The target was a bacterial zinc ribbon domain-containing protein.

Target sequence: MGMSYEAICNDCGAKFTANEGGGFVFHLLHCDRCGAERAISFKEIGEPHLRYIKGLGVPYSGMTAEHDRHIQETYPGDPMDRDEYEAAVEQLCGQCECGGAYRFNAPPRCPECRSANLRKDPAARRICYD

Starting nanobody, numbered sequentially along the chain: QVQLVESGGGLAQAGGSLRLSCAASGRTDDINLMAWFRQPPGKEREFVAAGLTWFPVTYYADSVKGRFTISRDNAKNTVYLQMNSLKPEDTAVYYCAATVSLRYRAPESYDYWGQGTQVTVSS

The two are predicted to dock like this:
Amino acid sequence: MGMSYEAICNDCGAKFTANEGGGFVFHLLHCDRCGAERAISFKEIGEPHLRYIKGLGVPYSGMTAEHDRHIQETYPGDPMDRDEYEAAVEQLCGQCECGGAYRFNAPPRCPECRSANLRKDPAARRICYD
Amino acid sequence: QVQLVESGGGLAQAGGSLRLSCAASGRTDDINLMAWFRQPPGKEREFVAAGLTWFPVTYYADSVKGRFTISRDNAKNTVYLQMNSLKPEDTAVYYCAATVSLRYRAPESYDYWGQGTQVTVSS
């Protein structure tokens, strides 16, 4: 489950919308240098995603549970652990135009100054997304 | 956005075969599943079969396993339902459906629907 929120940069004061976390059919990564967002769908990832689901042994989420169990029961390929899977997904995302790399563990960054020193705007609502 | 057009319905004898086709057009990039549902006379719409659009994984209702086969022509964005060993209880309107989700059984999870094609199996 992901969240969209209004952020304020503590270094330069810019206000912007930040997104964190993937949905039921995609992951969201950030560039480790500039903070640019990269959404990558499970369809775009392809078979590595099925290998990851097989290796989980539990559902990925409640909303995908019937699919996940079916994959775990019937998909014949070898499972992939989380670290192996995340490395494969990061490779598929490629290099950011700024020269950085998209990472699962990279934070959002200010689009004006690239600072990761952010706060949530207390006057604005947060939005959960699927 | 996405249009689904079924064809291939008609009349069959018990024990016979029919092949349904569903052509998808429009913005299909986000579709994860294409499926067949059916609505027998006087009954609710029920799941028949589904397939992932990006890997050859298929899902079947227990009532059709071993008799029906779902398949996909990736080049044409077309899904087929090969229906063998037909029974009178297979008589229904058959619907093609597509979803951006991975919930394959629930008709309420499907975003796009065809108009349906009648299949009638006589004894």

All structures and outcomes described here were predicted by computation, and none was measured experimentally.

## Mutant 1: V100T+Y104W

In the binder's CDR3, V100 grazed target V25, while Y104 lay against target E66 and H67 and made a backbone hydrogen bond to E66. With both changes the modelled interaction became stronger, and this mutant became the reference, the design on which further changes were made. T100 still only grazed V25. W104 kept the packing, although the backbone bonds from binder positions 104 and 105 to E66 disappeared. The larger indole may have covered the target helix better, but neither change was tested alone.

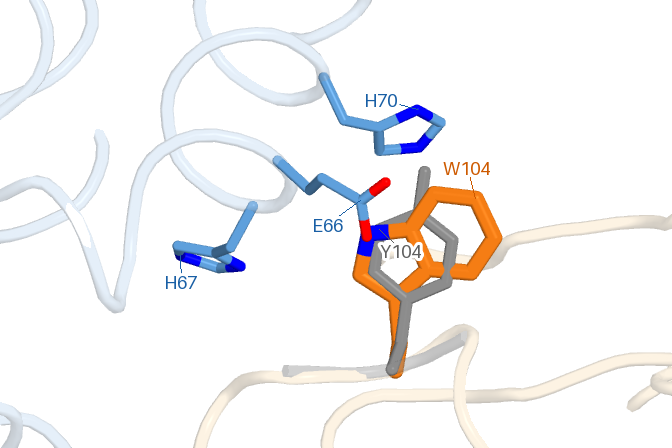
Y104W beside target E66, H67 and H70, with the old side chain in gray, the new one in orange and target residues in blue. The close-ups each come from a single predicted structure, whose polar contacts are dashed; the text goes by what most predictions agree on, which may be fewer bonds.

## Mutant 2: L52Y

L52, in CDR2, rested against target H67. The tyrosine mutant was predicted to bind far more weakly. It could not be placed reliably on the target, perhaps because the space beside H67 suited a compact aliphatic group better than a long, rigid phenol.

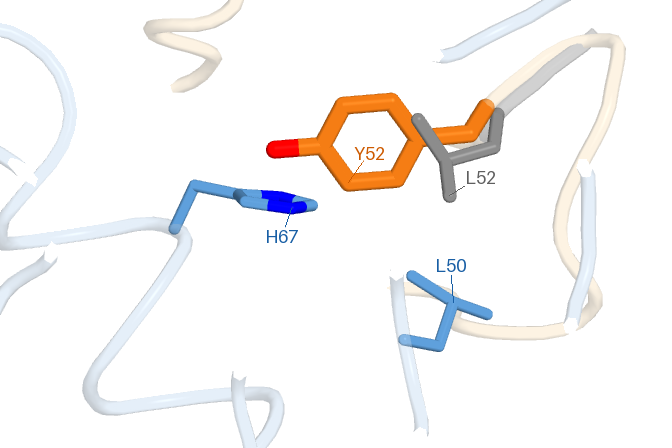
L52Y laid onto the reference pose, with target L50 and H67.

## Mutant 3: S109A

S109 of CDR3 had no persistent contact with the target. Alanine strengthened the modelled interaction and was carried forward. It made no lasting contact either, so the contacts did not explain the gain.

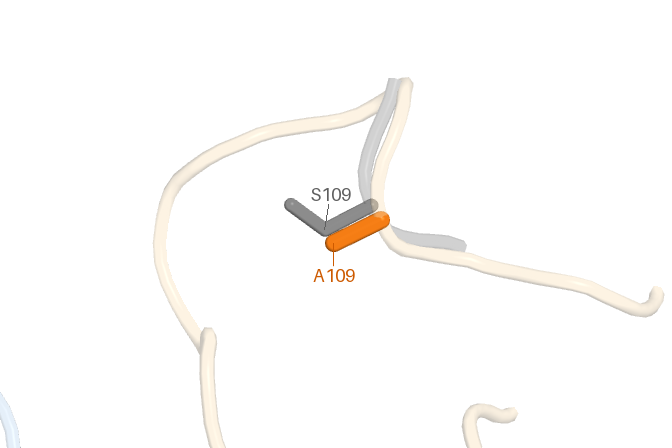
S109A, with no target residue near enough to be drawn.

## Mutant 4: W54L

The indole of W54, in CDR2, spread across target F42, K43, G46 and L50. Replacing it with leucine made the modelled interaction much weaker. The binder adopted a different pose, in which L54 had no stable partner. Leucine, although hydrophobic, was probably too small to span this helical surface.

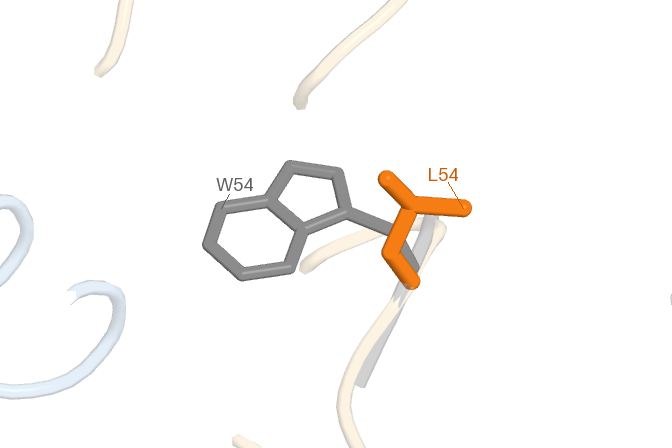
W54L with the old binder laid onto the new pose and no target residue within drawing range.

## Mutant 5: P56D

P56 sat in CDR2 without consistently touching the target. Predicted binding was essentially unchanged with aspartate, and the reference kept its proline. D56 also stayed out of steady contact, which may explain why the added charge was tolerated.

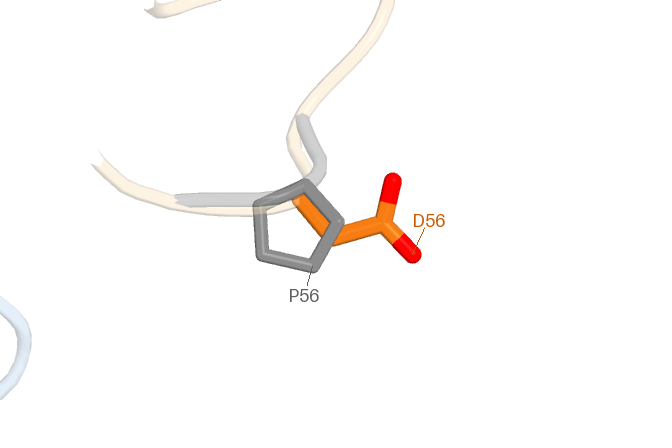
P56D, with no target residue close enough to show.

## Mutant 6: I31T+L102Y

I31 in CDR1 made a backbone hydrogen bond to target K43, and L102 in CDR3 lay against target V25 and H67. This mutant was predicted to bind much more weakly. No dependable pose emerged, so the contacts could not show whether one change or the combination was responsible.

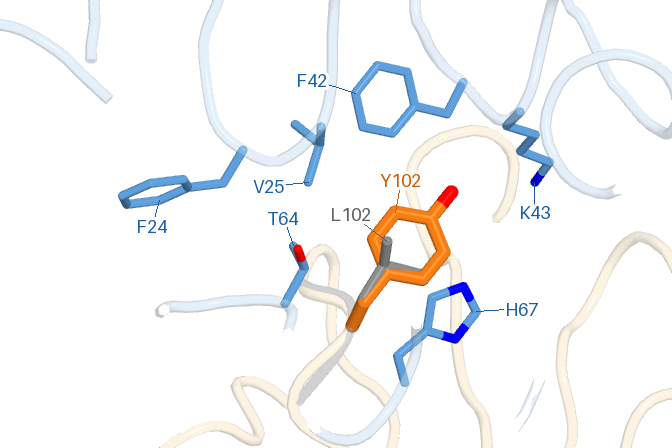
L102Y among target F24, V25, F42, K43, T64 and H67.

## Mutant 7: Y59T

Y59 of CDR2 hydrogen-bonded to target H67 and leaned on target H70. The modelled interaction weakened sharply with threonine, and the binder's position became uncertain. Threonine also has a hydroxyl group, but presumably lacked the reach to bond with one histidine and the ring to cover the other.

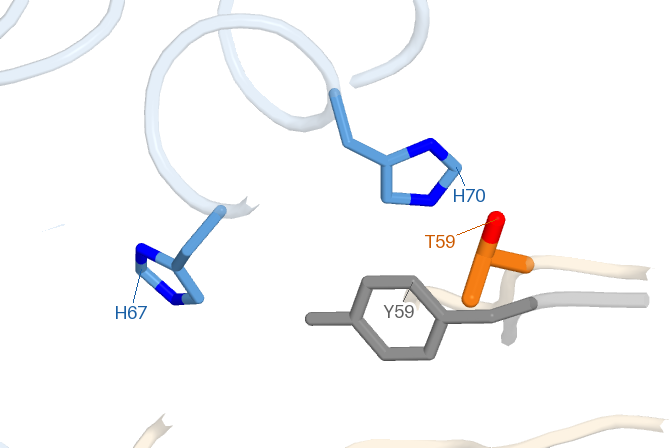
Y59T beside target H67 and H70.

## Mutant 8: I31T+P56D

Two earlier changes were paired, one at binder I31, with its backbone bond to target K43, and one at binder P56, which had no steady partner. The mutant was predicted to bind more weakly. T31 preserved the bond, and D56 remained unengaged. Since P56D alone had been neutral, I31T was the likelier cause, although the contacts did not reveal why.

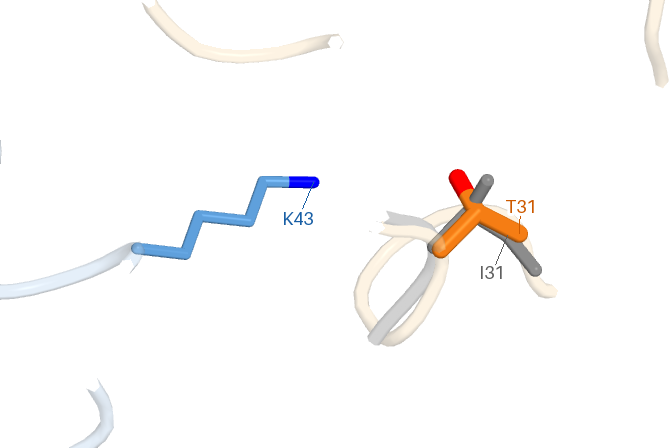
I31T next to target K43.

## Mutant 9: L102A

This change shortened the CDR3 leucine that met target V25 and H67. A far weaker modelled interaction followed, with no well-defined complex. A methyl group probably could not fill the space between these residues, suggesting that the position needed a substantial side chain.

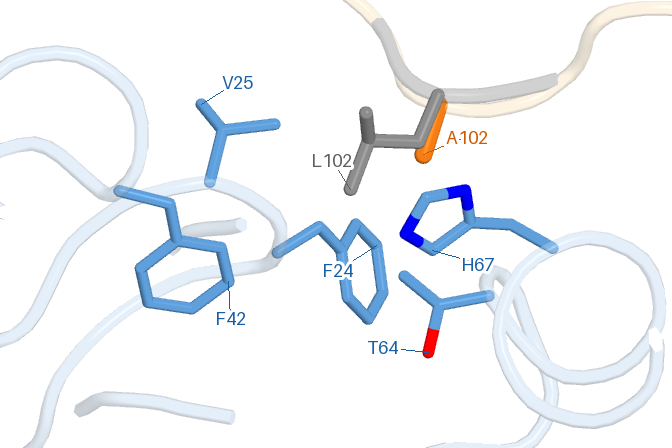
L102A laid onto the reference pose, with target F24, V25, F42, T64 and H67.

## Mutant 10: T58P+L102Y

T58 in CDR2 formed a backbone hydrogen bond to target H70, while binder L102 contacted target V25 and H67. The mutant was predicted to bind more tightly and became the new reference. P58 retained the backbone bond, and Y102 kept the leucine's partners while also reaching target F42, although binder I31 lost its bond to target K43.

Proline may have stiffened CDR2 while its carbonyl remained free to accept a hydrogen bond, and tyrosine may have added aromatic packing. Neither change was isolated, however, and the contrast with mutant 6 showed that L102Y could accompany either a gain or a loss.

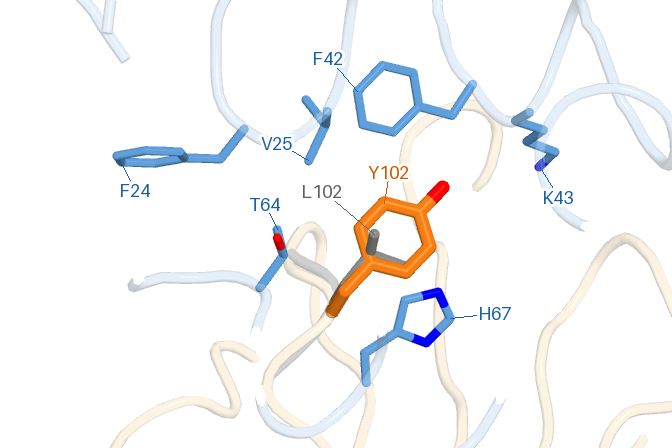
L102Y surrounded by target F24, V25, F42, K43, T64 and H67.

## Mutant 11: T53W+Y102R

T53 of CDR2 only brushed target K43, whereas binder Y102 sat against target V25, F42 and H67. Together the changes greatly weakened the modelled interaction, leaving no trustworthy pose. Arginine may have brought charge into a largely nonpolar site, or tryptophan may have crowded CDR2.

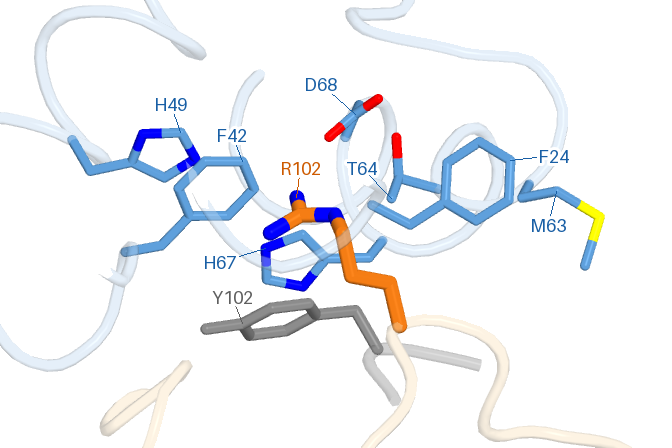
Y102R laid onto the reference pose, with target F24, F42, H49, M63, T64, H67 and D68.

## Mutant 12: N32W+P58H

N32 in CDR1 lightly touched target V25 and K43, and binder P58 held the backbone bond to target H70. Predicted binding was far weaker for this pair, and the arrangement of the complex was unresolved. Excess bulk at position 32 and the loss of proline's rigidity were both plausible causes.

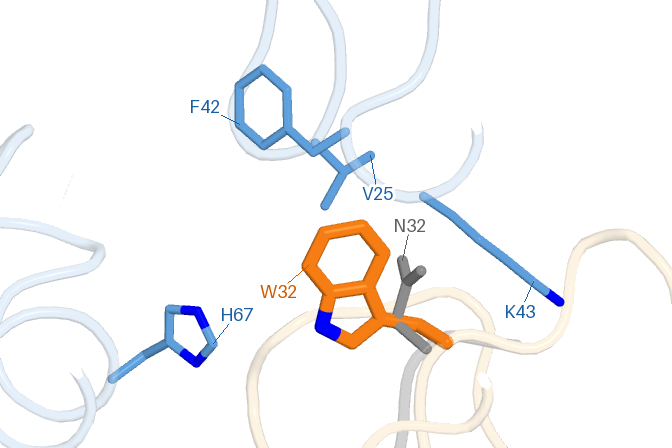
N32W near target V25, F42, K43 and H67.

## Mutant 13: T53A+F55L

Both changes fell in CDR2, where T53 skimmed target K43 and F55 nestled against target E47, L50 and Y75. The modelled interaction became much weaker, and the binder had no reliable placement. Losing the phenyl ring seemed the likelier cause, given its closer involvement with the target, but T53A could not be excluded.

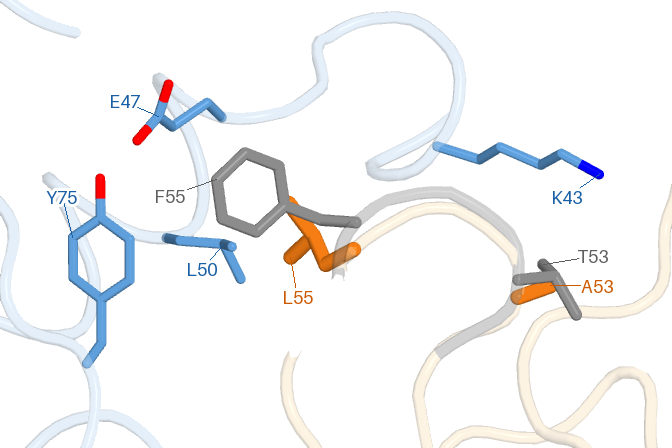
T53A+F55L laid onto the reference pose, with target K43, E47, L50 and Y75.

## Mutant 14: P58Y+Y102T

Binder P58 was bonded through its backbone to target H70, and binder Y102 covered target V25, F42 and H67. With both replaced, the design was predicted to bind far more weakly. No convincing pose was found. Threonine may have underfilled the site, as alanine apparently had in mutant 9, though removing the proline could also have contributed.

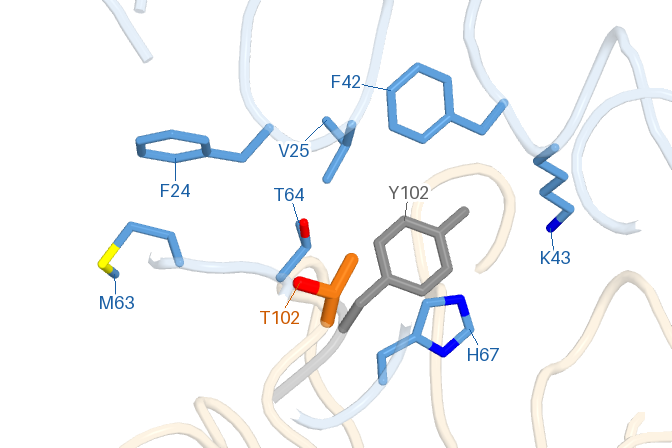
Y102T laid onto the reference pose, with target F24, V25, F42, K43, M63, T64 and H67.

## Mutant 15: N32M+W54G

Binder N32 made glancing contact with target V25 and K43, while binder W54 now lay across target K43, G46 and L50. The two changes left the modelled interaction far weaker and the pose uncertain. Removal of the indole could account for this, in line with W54L, while the effect of methionine remained unknown.

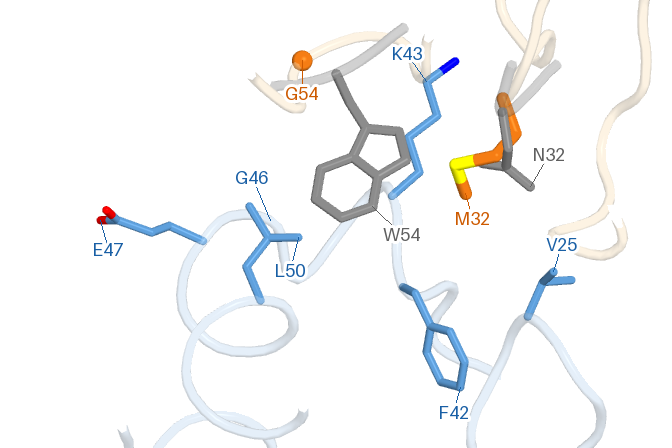
N32M+W54G with target V25, F42, K43, G46, E47 and L50.

## The final design and the target's preferences

The best design overall was mutant 10, which carried T58P+V100T+L102Y+Y104W+S109A and was predicted to bind far more tightly than the starting nanobody, with a confidently modelled interface.

Final sequence: QVQLVESGGGLAQAGGSLRLSCAASGRTDDINLMAWFRQPPGKEREFVAAGLTWFPVPYYADSVKGRFTISRDNAKNTVYLQMNSLKPEDTAVYYCAATTSYRWRAPEAYDYWGQGTQVTVSS

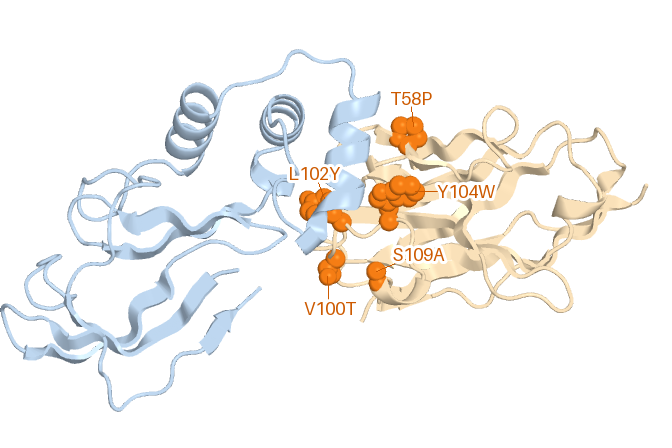
The whole final complex, with the target in pale blue, the binder in pale orange and side chains that differ from the start as orange spheres.

The predictions favored a binder that covered this mostly helical site with aromatic and aliphatic side chains, chiefly from CDR2. Single changes supported a compact leucine at binder position 52 against target H67, a broad tryptophan at 54 over target K43, G46 and L50, and a tyrosine at 59 engaging target H67 and H70. Phenylalanine at 55, against target E47, L50 and Y75, was supported only by a paired change.

In CDR3, the predictions favored a large, uncharged residue at 102 against target V25 and H67, either leucine or, alongside proline at 58, tyrosine. They also favored tryptophan at 104 over target E66 and H67, tested only together with V100T, and alanine at 109, outside the contact surface. Binder V57 against target I71, the backbone bond from binder D29 to target K43 and the salt bridge from binder R105 to target E66 completed the interface, although these positions were never varied.

The clearest changes to avoid were shrinking binder residues 54, 59 or 102 and enlarging 52 to tyrosine. Threonine at 31 was probably unfavorable too. Arginine at 102, substitutions at 32 or 53 and replacement of P58 appeared only in pairs with much weaker predicted binding, so they warranted caution, whereas position 56 tolerated aspartate.